# Substitutions in a minibinder against a rhodanese-like protein

The target is a rhodanese-like domain-containing protein from a Pseudobdellovibrionaceae bacterium.

Target sequence: MTSDFSLREIGGFQFENLIRNRIPFLLFNLGADTKGLFPSYHQGHLERQTIQGSQDEAVIKIREAAAPAEQAIVLLSQDGRSCELVATQLEEAGYTNVYWVKGGMNSLRQEITGG

Starting binder: MKSIFSKKEKRKLLREILKKAKSWMEEHGITKDISYEELDELAYFIQEELAEEGFKNEAQVEIYGENIIRELLR

In silico complex, binder last:
């Protein structure tokens, strides 16, 4: 395997670490159902890190949140589709630290529940 | 030191850190059958190398550090 690191996709383990360790980031949720993903004390933190919106609202809403250019932004959709398009739009808007959950909430919930 | 890297620059730096971490493991006799204590030491080494190269954002360091560790232990 080549050493071609994914710079844009994250998996469930990385996502869990961000939440469990209180590492600052913004989640932009493209309509995924995030209820019950973590125990209450972590779920509340997740919810406080989350902006809800459609793919055409992402740049506007992240700008309205006054996120600096280097803000870690994680995109989440139900199945992982369209996240690359939104990430590219954010990068074109000047955000340099954008990722998405590979396979979306479907994969993330399966990974977190032991799947 | 540059605080914003292009994608090409990021990949180059991560590959350099991967090589340093491989060398560090070999020097310390650490194999892919790594203990939790050895994994903590490796993670700390990688995080310090990321910081020295200018990766300052906590989420970025966590994400890239895990990518490097998974490559090392694959």
């Amino acid at each position: 395997m080549t050493s071609d690191f994914s710079l844009r996709e994250i998996g469930g383990f990385q996502f869990e670490n961000l939440i469990r360790n209180r590492i600052p980031f913004l989640l932009f949720n493209l309509g995924a159902d995030t209820k019950g993903l973590f125990p209450s004390y972590h779920q509340g933190h997740l919810e406080r890190q989350t902006i809800q919106g459609s793919q055409d609202e992402a740049v506007i809403k992240i700008r309205e949140a006054a996120a600096p250019a280097e803000q870690a932004i994680v995109l989440l959709s139900q199945d992982g589709r369209s996240c690359e398009l939104v990430a590219t739009q954010l990068e074109e808007a000047g955000y340099t630290n954008v990722y998405w959950v590979k396979g979306g909430m479907n994969s993330l919930r399966q990974e977190i529940t032991g799947g | 030191m540059k605080s914003i890297f292009s994608k090409k620059e990021k990949r180059k730096l991560l590959r350099e850190i991967l090589k340093k971490a491989k060398s560090w493991m070999e020097e310390h006799g650490i194999t892919k059958d790594i203990s939790y204590e050895e994994l903590d030491e490796l993670a700390y080494f990688i995080q310090e190398e990321l910081a020295e190269e200018g990766f300052k954002n906590e989420a970025q360091v966590e994400i890239y550090g895990e990518n490097i560790i998974r490559e090392l232990l694959r």

All structures and effects described here are a model's predictions, unverified by experiment.

## R11Q

Does R11Q compromise recognition of the target? No, predicted recognition improves. Arg11, in the binder's first helix, hydrogen-bonds to the backbone of target Phe5 and lies against Leu7. The shorter, neutral glutamine keeps both contacts and also packs against the target's Asp4 and Phe5, suggesting a closer fit. Binder Tyr64 gains a hydrogen bond to the Leu7 backbone. This mutant becomes the running best.

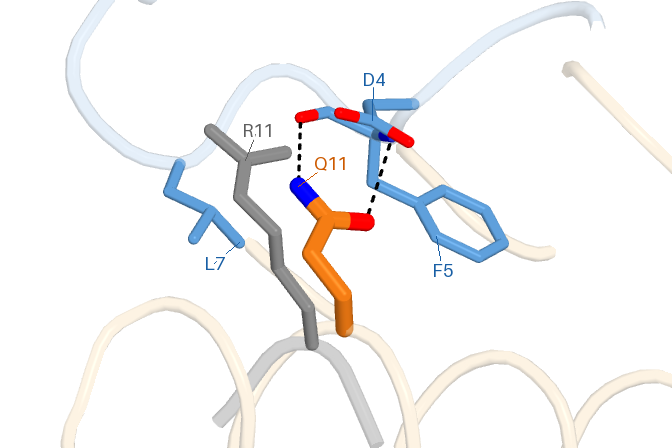
R11Q beside target Asp4, Phe5 and Leu7, with the old side chain gray, the new one orange and target residues blue. Here and below, any dashes link polar atoms that lie close in one sampled model; the text follows the consensus of the predictions, so the two can differ.

## E38Q/R70E

Is E38Q/R70E worth pursuing for binding? Not by the prediction, which is about unchanged. Position 38, in the second helix, has no lasting target contact either way. In the third helix, Glu70 loses arginine's faint touch on target Phe13. A hydrogen bond to target Asn17 passes from binder Glu62 to Glu66, plausibly an even trade. Neither substitution is kept.

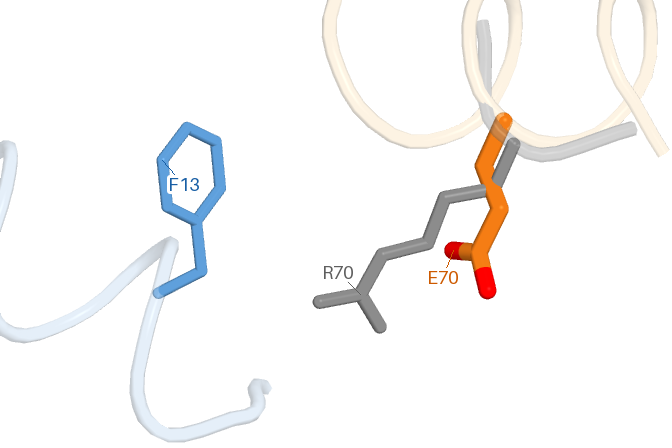
R70E near target Phe13.

## E58V/I63L

Would E58V/I63L be a stronger or a weaker candidate? Much weaker, the model suggests, with no reliable placement on the target. In the third helix, Glu58 only grazes target Ile23 and Pro24, while Ile63 packs against Ile10 and Tyr99. Leucine's different branching may fit poorly there, though either substitution could be responsible.

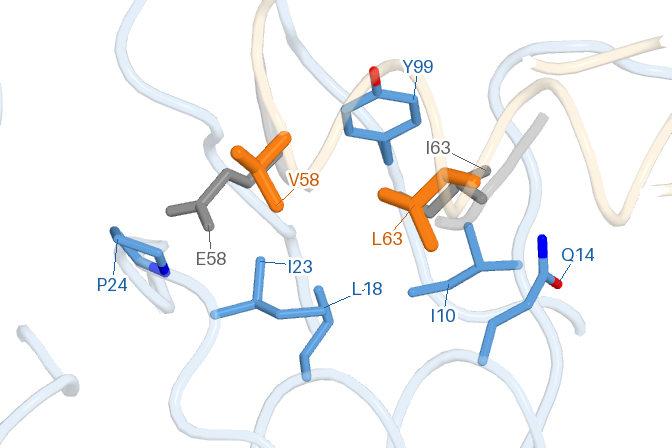
E58V and I63L with target Ile10, Gln14, Leu18, Ile23, Pro24 and Tyr99.

## K7D/Y36E

Does K7D/Y36E increase binding, decrease it or leave it unchanged? Predicted binding increases. Lys7, in the first helix, rests on target Leu7, close to the similarly charged Arg8. Aspartate keeps the packing and forms a salt bridge with Arg8. That is a plausible explanation, since second-helix position 36 makes no steady contact, but the substitutions are not tested separately. Both join the running best.

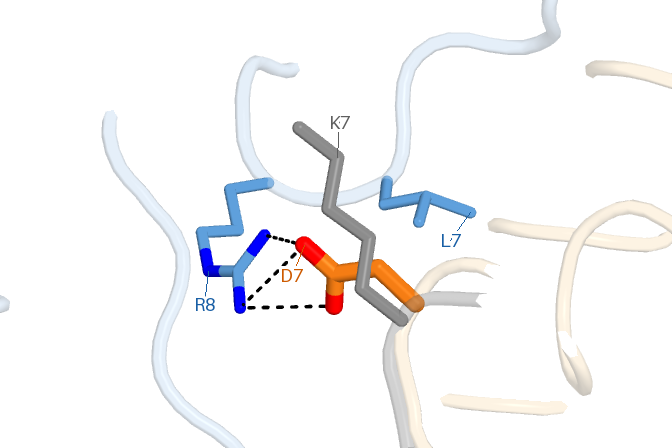
K7D beside target Leu7 and Arg8.

## L14M/E58P

Does L14M/E58P hurt or help? Neither, according to the model. Methionine at first-helix position 14 packs against target Phe5, as leucine does. Pro58 exchanges glutamate's contact with target Pro24 for a light touch on Ile23, and binder Asn57 still meets target Asn97 but loses its hydrogen bond. The running best stands.

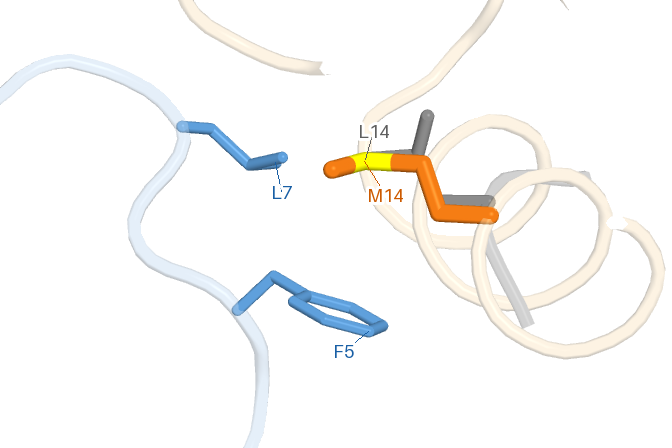
L14M beside target Phe5 and Leu7.

## L18V/I68M

Does L18V/I68M compromise recognition? Yes, predicted recognition suffers badly, and the binder's position becomes uncertain. Binder Leu18 and Ile68 meet target Phe5 from the first and third helices. A shorter valine and a more flexible methionine may loosen the hydrophobic pocket around that ring, though their separate effects are unknown.

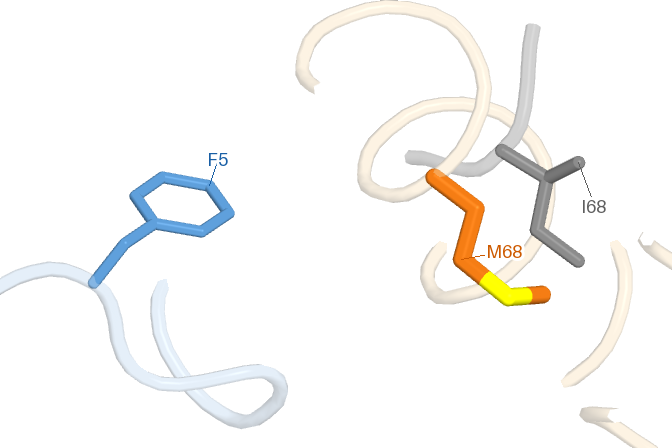
I68M beside target Phe5.

## E62M

Is E62M worth pursuing? No, it is predicted to bind far worse, with no dependable complex. Glu62, in the third helix, hydrogen-bonds to target Asn17 while packing against it, Leu18 and Ile23. Methionine could supply packing but is a poor hydrogen-bond partner, so the polar tip probably matters.

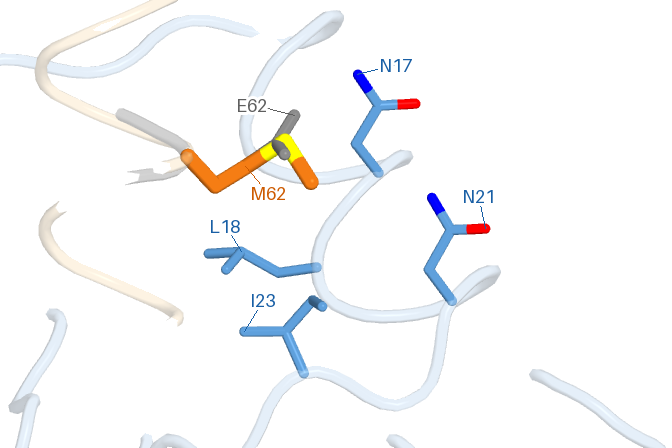
E62M with target Asn17, Leu18, Asn21 and Ile23.

## L14M

Would L14M alone be a stronger or a weaker candidate? Far weaker, it seems: the model cannot settle on a binding mode. Binder Leu14 packs against target Phe5, yet methionine preserves that contact when paired with E58P. The contacts do not explain the difference.

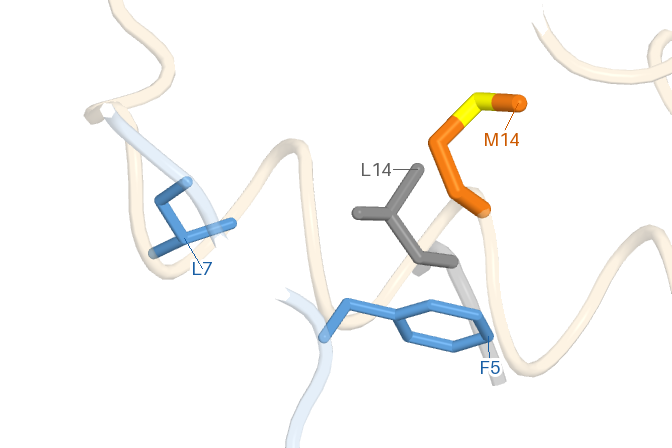
L14M laid onto the earlier design's pose, with target Phe5 and Leu7.

## L13A

Does L13A raise binding, lower it or leave it unchanged? Predicted binding falls sharply, and no convincing arrangement emerges. Binder Leu13 has no steady target contact, so the interface offers no direct explanation. It may support the first helix within the binder's own fold.

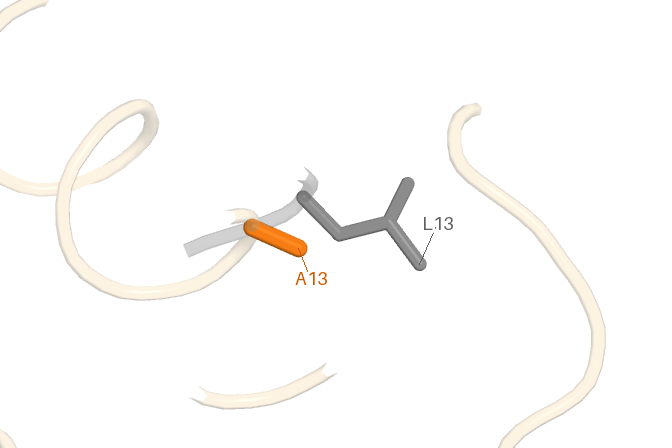
L13A laid onto the earlier design's pose, with no target residue close enough to draw.

## Q11K/L14K

Does Q11K/L14K hurt or help? It hurts greatly in the model, which no longer places the binder reliably. Binder Gln11 fits along target Asp4, Phe5 and Leu7, and Leu14 covers Phe5. Positive charges may be costly in this largely hydrophobic patch, but neither lysine can be singled out.

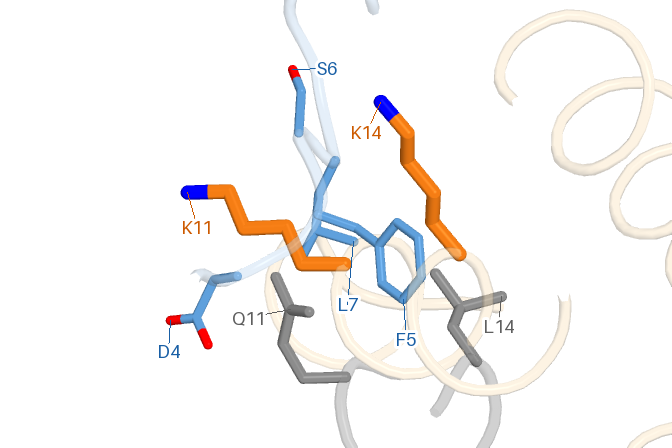
Q11K and L14K laid onto the earlier design's pose, with target Asp4, Phe5, Ser6 and Leu7.

## R15Y/A59I

Does R15Y/A59I compromise recognition? Yes, severely, by a prediction that leaves the complex ill-defined. Tyrosine cannot reproduce the salt bridge from first-helix Arg15 to target Asp4. Third-helix Ala59 lightly touches target Leu18, Ile23, Pro24 and Ala72, where isoleucine may be too bulky. Either could account for the loss.

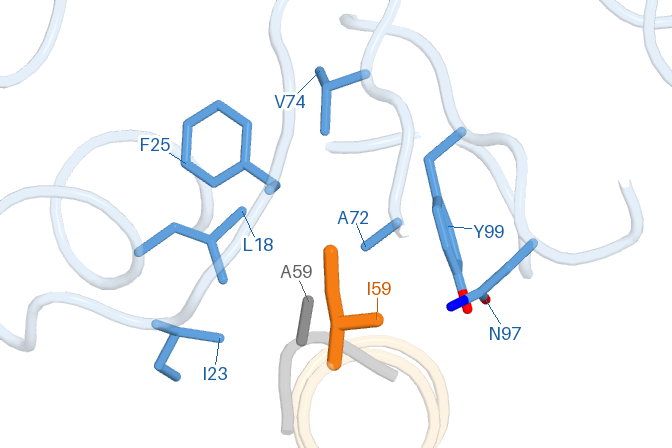
A59I among target Leu18, Ile23, Phe25, Ala72, Val74, Asn97 and Tyr99.

## K2Y/R15K

Is K2Y/R15K worth pursuing? No, expected binding is much worse, with no trustworthy docking. Lys2, in the binder's opening loop, forms a salt bridge with target Glu70 that tyrosine cannot make. Lys15 retains the positive charge, but may pair with target Asp4 less well than arginine does. The two effects cannot be separated.

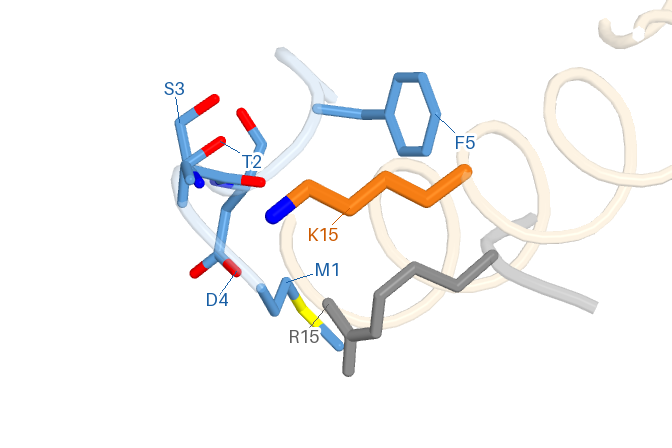
R15K laid onto the earlier design's pose, with target Met1, Thr2, Ser3, Asp4 and Phe5.

## K2Y/D7Q

Would K2Y/D7Q be a stronger or a weaker candidate? Much weaker, the model suggests, and its placement is doubtful. The substitutions remove the charges that pair binder Lys2 with target Glu70 and binder Asp7 with target Arg8. K2Y appears in both this mutant and the previous one, making it a suspect, but it is never tested alone.

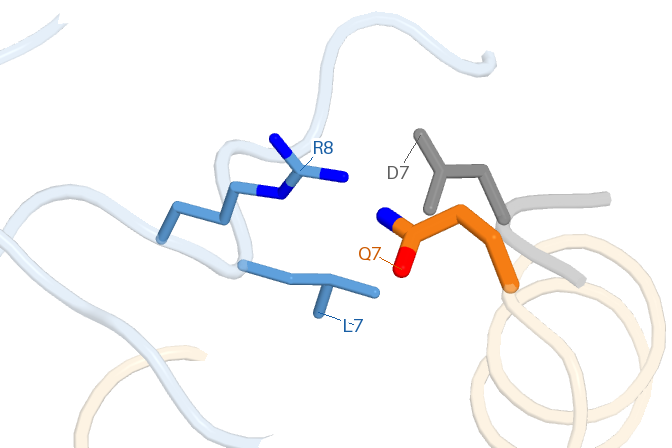
D7Q beside target Leu7 and Arg8.

## Y64H

Does Y64H increase binding, decrease it or leave it unchanged? Computed binding decreases steeply, leaving no clear bound structure. Third-helix Tyr64 packs against target Leu7 and Tyr99 and hydrogen-bonds to the Leu7 backbone. Histidine, shorter and more polar, probably cannot do both jobs.

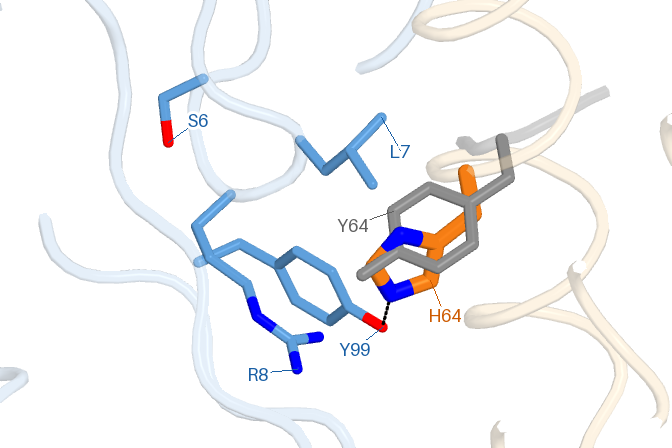
Y64H with target Ser6, Leu7, Arg8 and Tyr99.

## E66S/R70E

Does E66S/R70E hurt or help? It is predicted to help. In the third helix, Ser66 keeps glutamate's packing against target Phe13 and Gln14 and adds a hydrogen bond to Asn17. Glu70 retains arginine's contact with Phe13 and hydrogen-bonds to Gln14.

Their neighbors adjust too. Binder Glu62 switches its hydrogen bond from target Asn17 to Asn21, Ile63 gains packing against target Leu18 but loses its backbone hydrogen bond to Gln14, Ile69 reaches target Phe13, and Glu71 leaves target Phe5. R70E brought no gain alongside E38Q, so the small serine may let this helix seat better, although E66S is not isolated. The pair enters the running best.

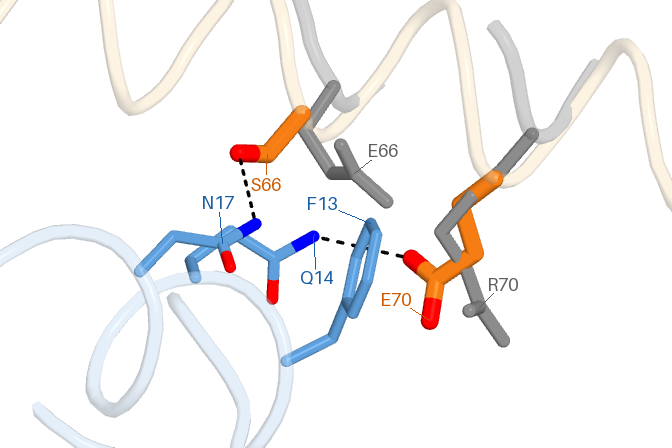
E66S and R70E with target Phe13, Gln14 and Asn17.

## L14M/A21G

Does L14M/A21G compromise recognition? No, predicted recognition is essentially unaffected. Binder Met14 maintains leucine's packing against target Phe5, and first-helix position 21 makes no steady contact as alanine or glycine. Methionine thus seems tolerated in some settings, without a clear benefit. Neither substitution is kept.

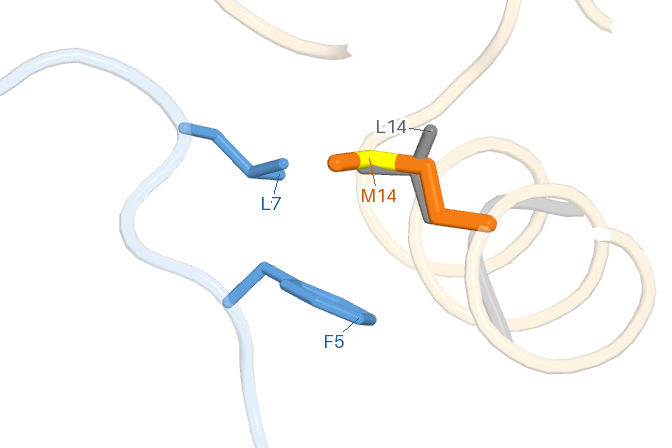
L14M beside target Phe5 and Leu7.

## The overall best

The best design carries K7D/R11Q/Y36E/E66S/R70E. It is predicted to bind far better than the starting binder, with a confidently modelled interface.

Final binder: MKSIFSDKEKQKLLREILKKAKSWMEEHGITKDISEEELDELAYFIQEELAEEGFKNEAQVEIYGSNIIEELLR

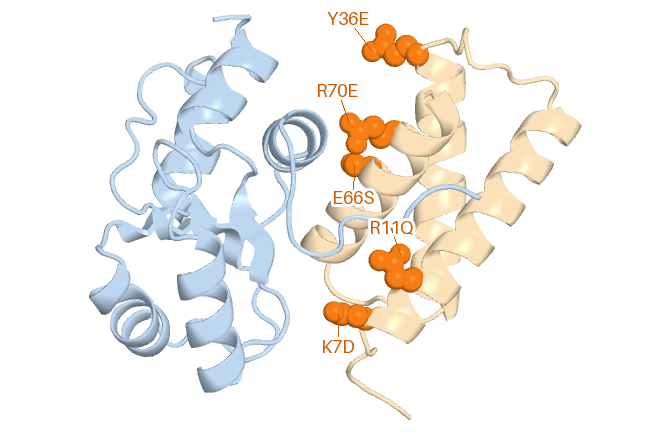
The whole final complex, with the target pale blue, the binder pale orange and side chains that differ from the start as orange spheres.

## What this target wants

Against the target's N-terminal loop, the predictions favor hydrophobic binder residues Leu14, Leu18 and Ile68 around Phe5, neutral Gln11 along the backbone, and the long aromatic Tyr64 against Leu7 and Tyr99. Complementary charges flank this patch, with binder Asp7 facing target Arg8 and binder Arg15 facing target Asp4.

Along the target's helix, they favor polar side chains that both pack and hydrogen-bond: binder Glu62, Ser66 and Glu70, paired respectively with target Asn21, Asn17 and Gln14. Binder Asn67 also bonds to Gln14, while Ile63 and Ile69 supply hydrophobic contact.

The predictions argue against methionine at binder position 62, histidine at 64 and alanine at 13, while methionine at 14 is unreliable. Paired substitutions also suggest, less firmly, avoiding lysines near target Phe5, reshaping binder Leu18, Ile63 or Ile68, adding bulk at Ala59, and replacing Lys2 or Arg15.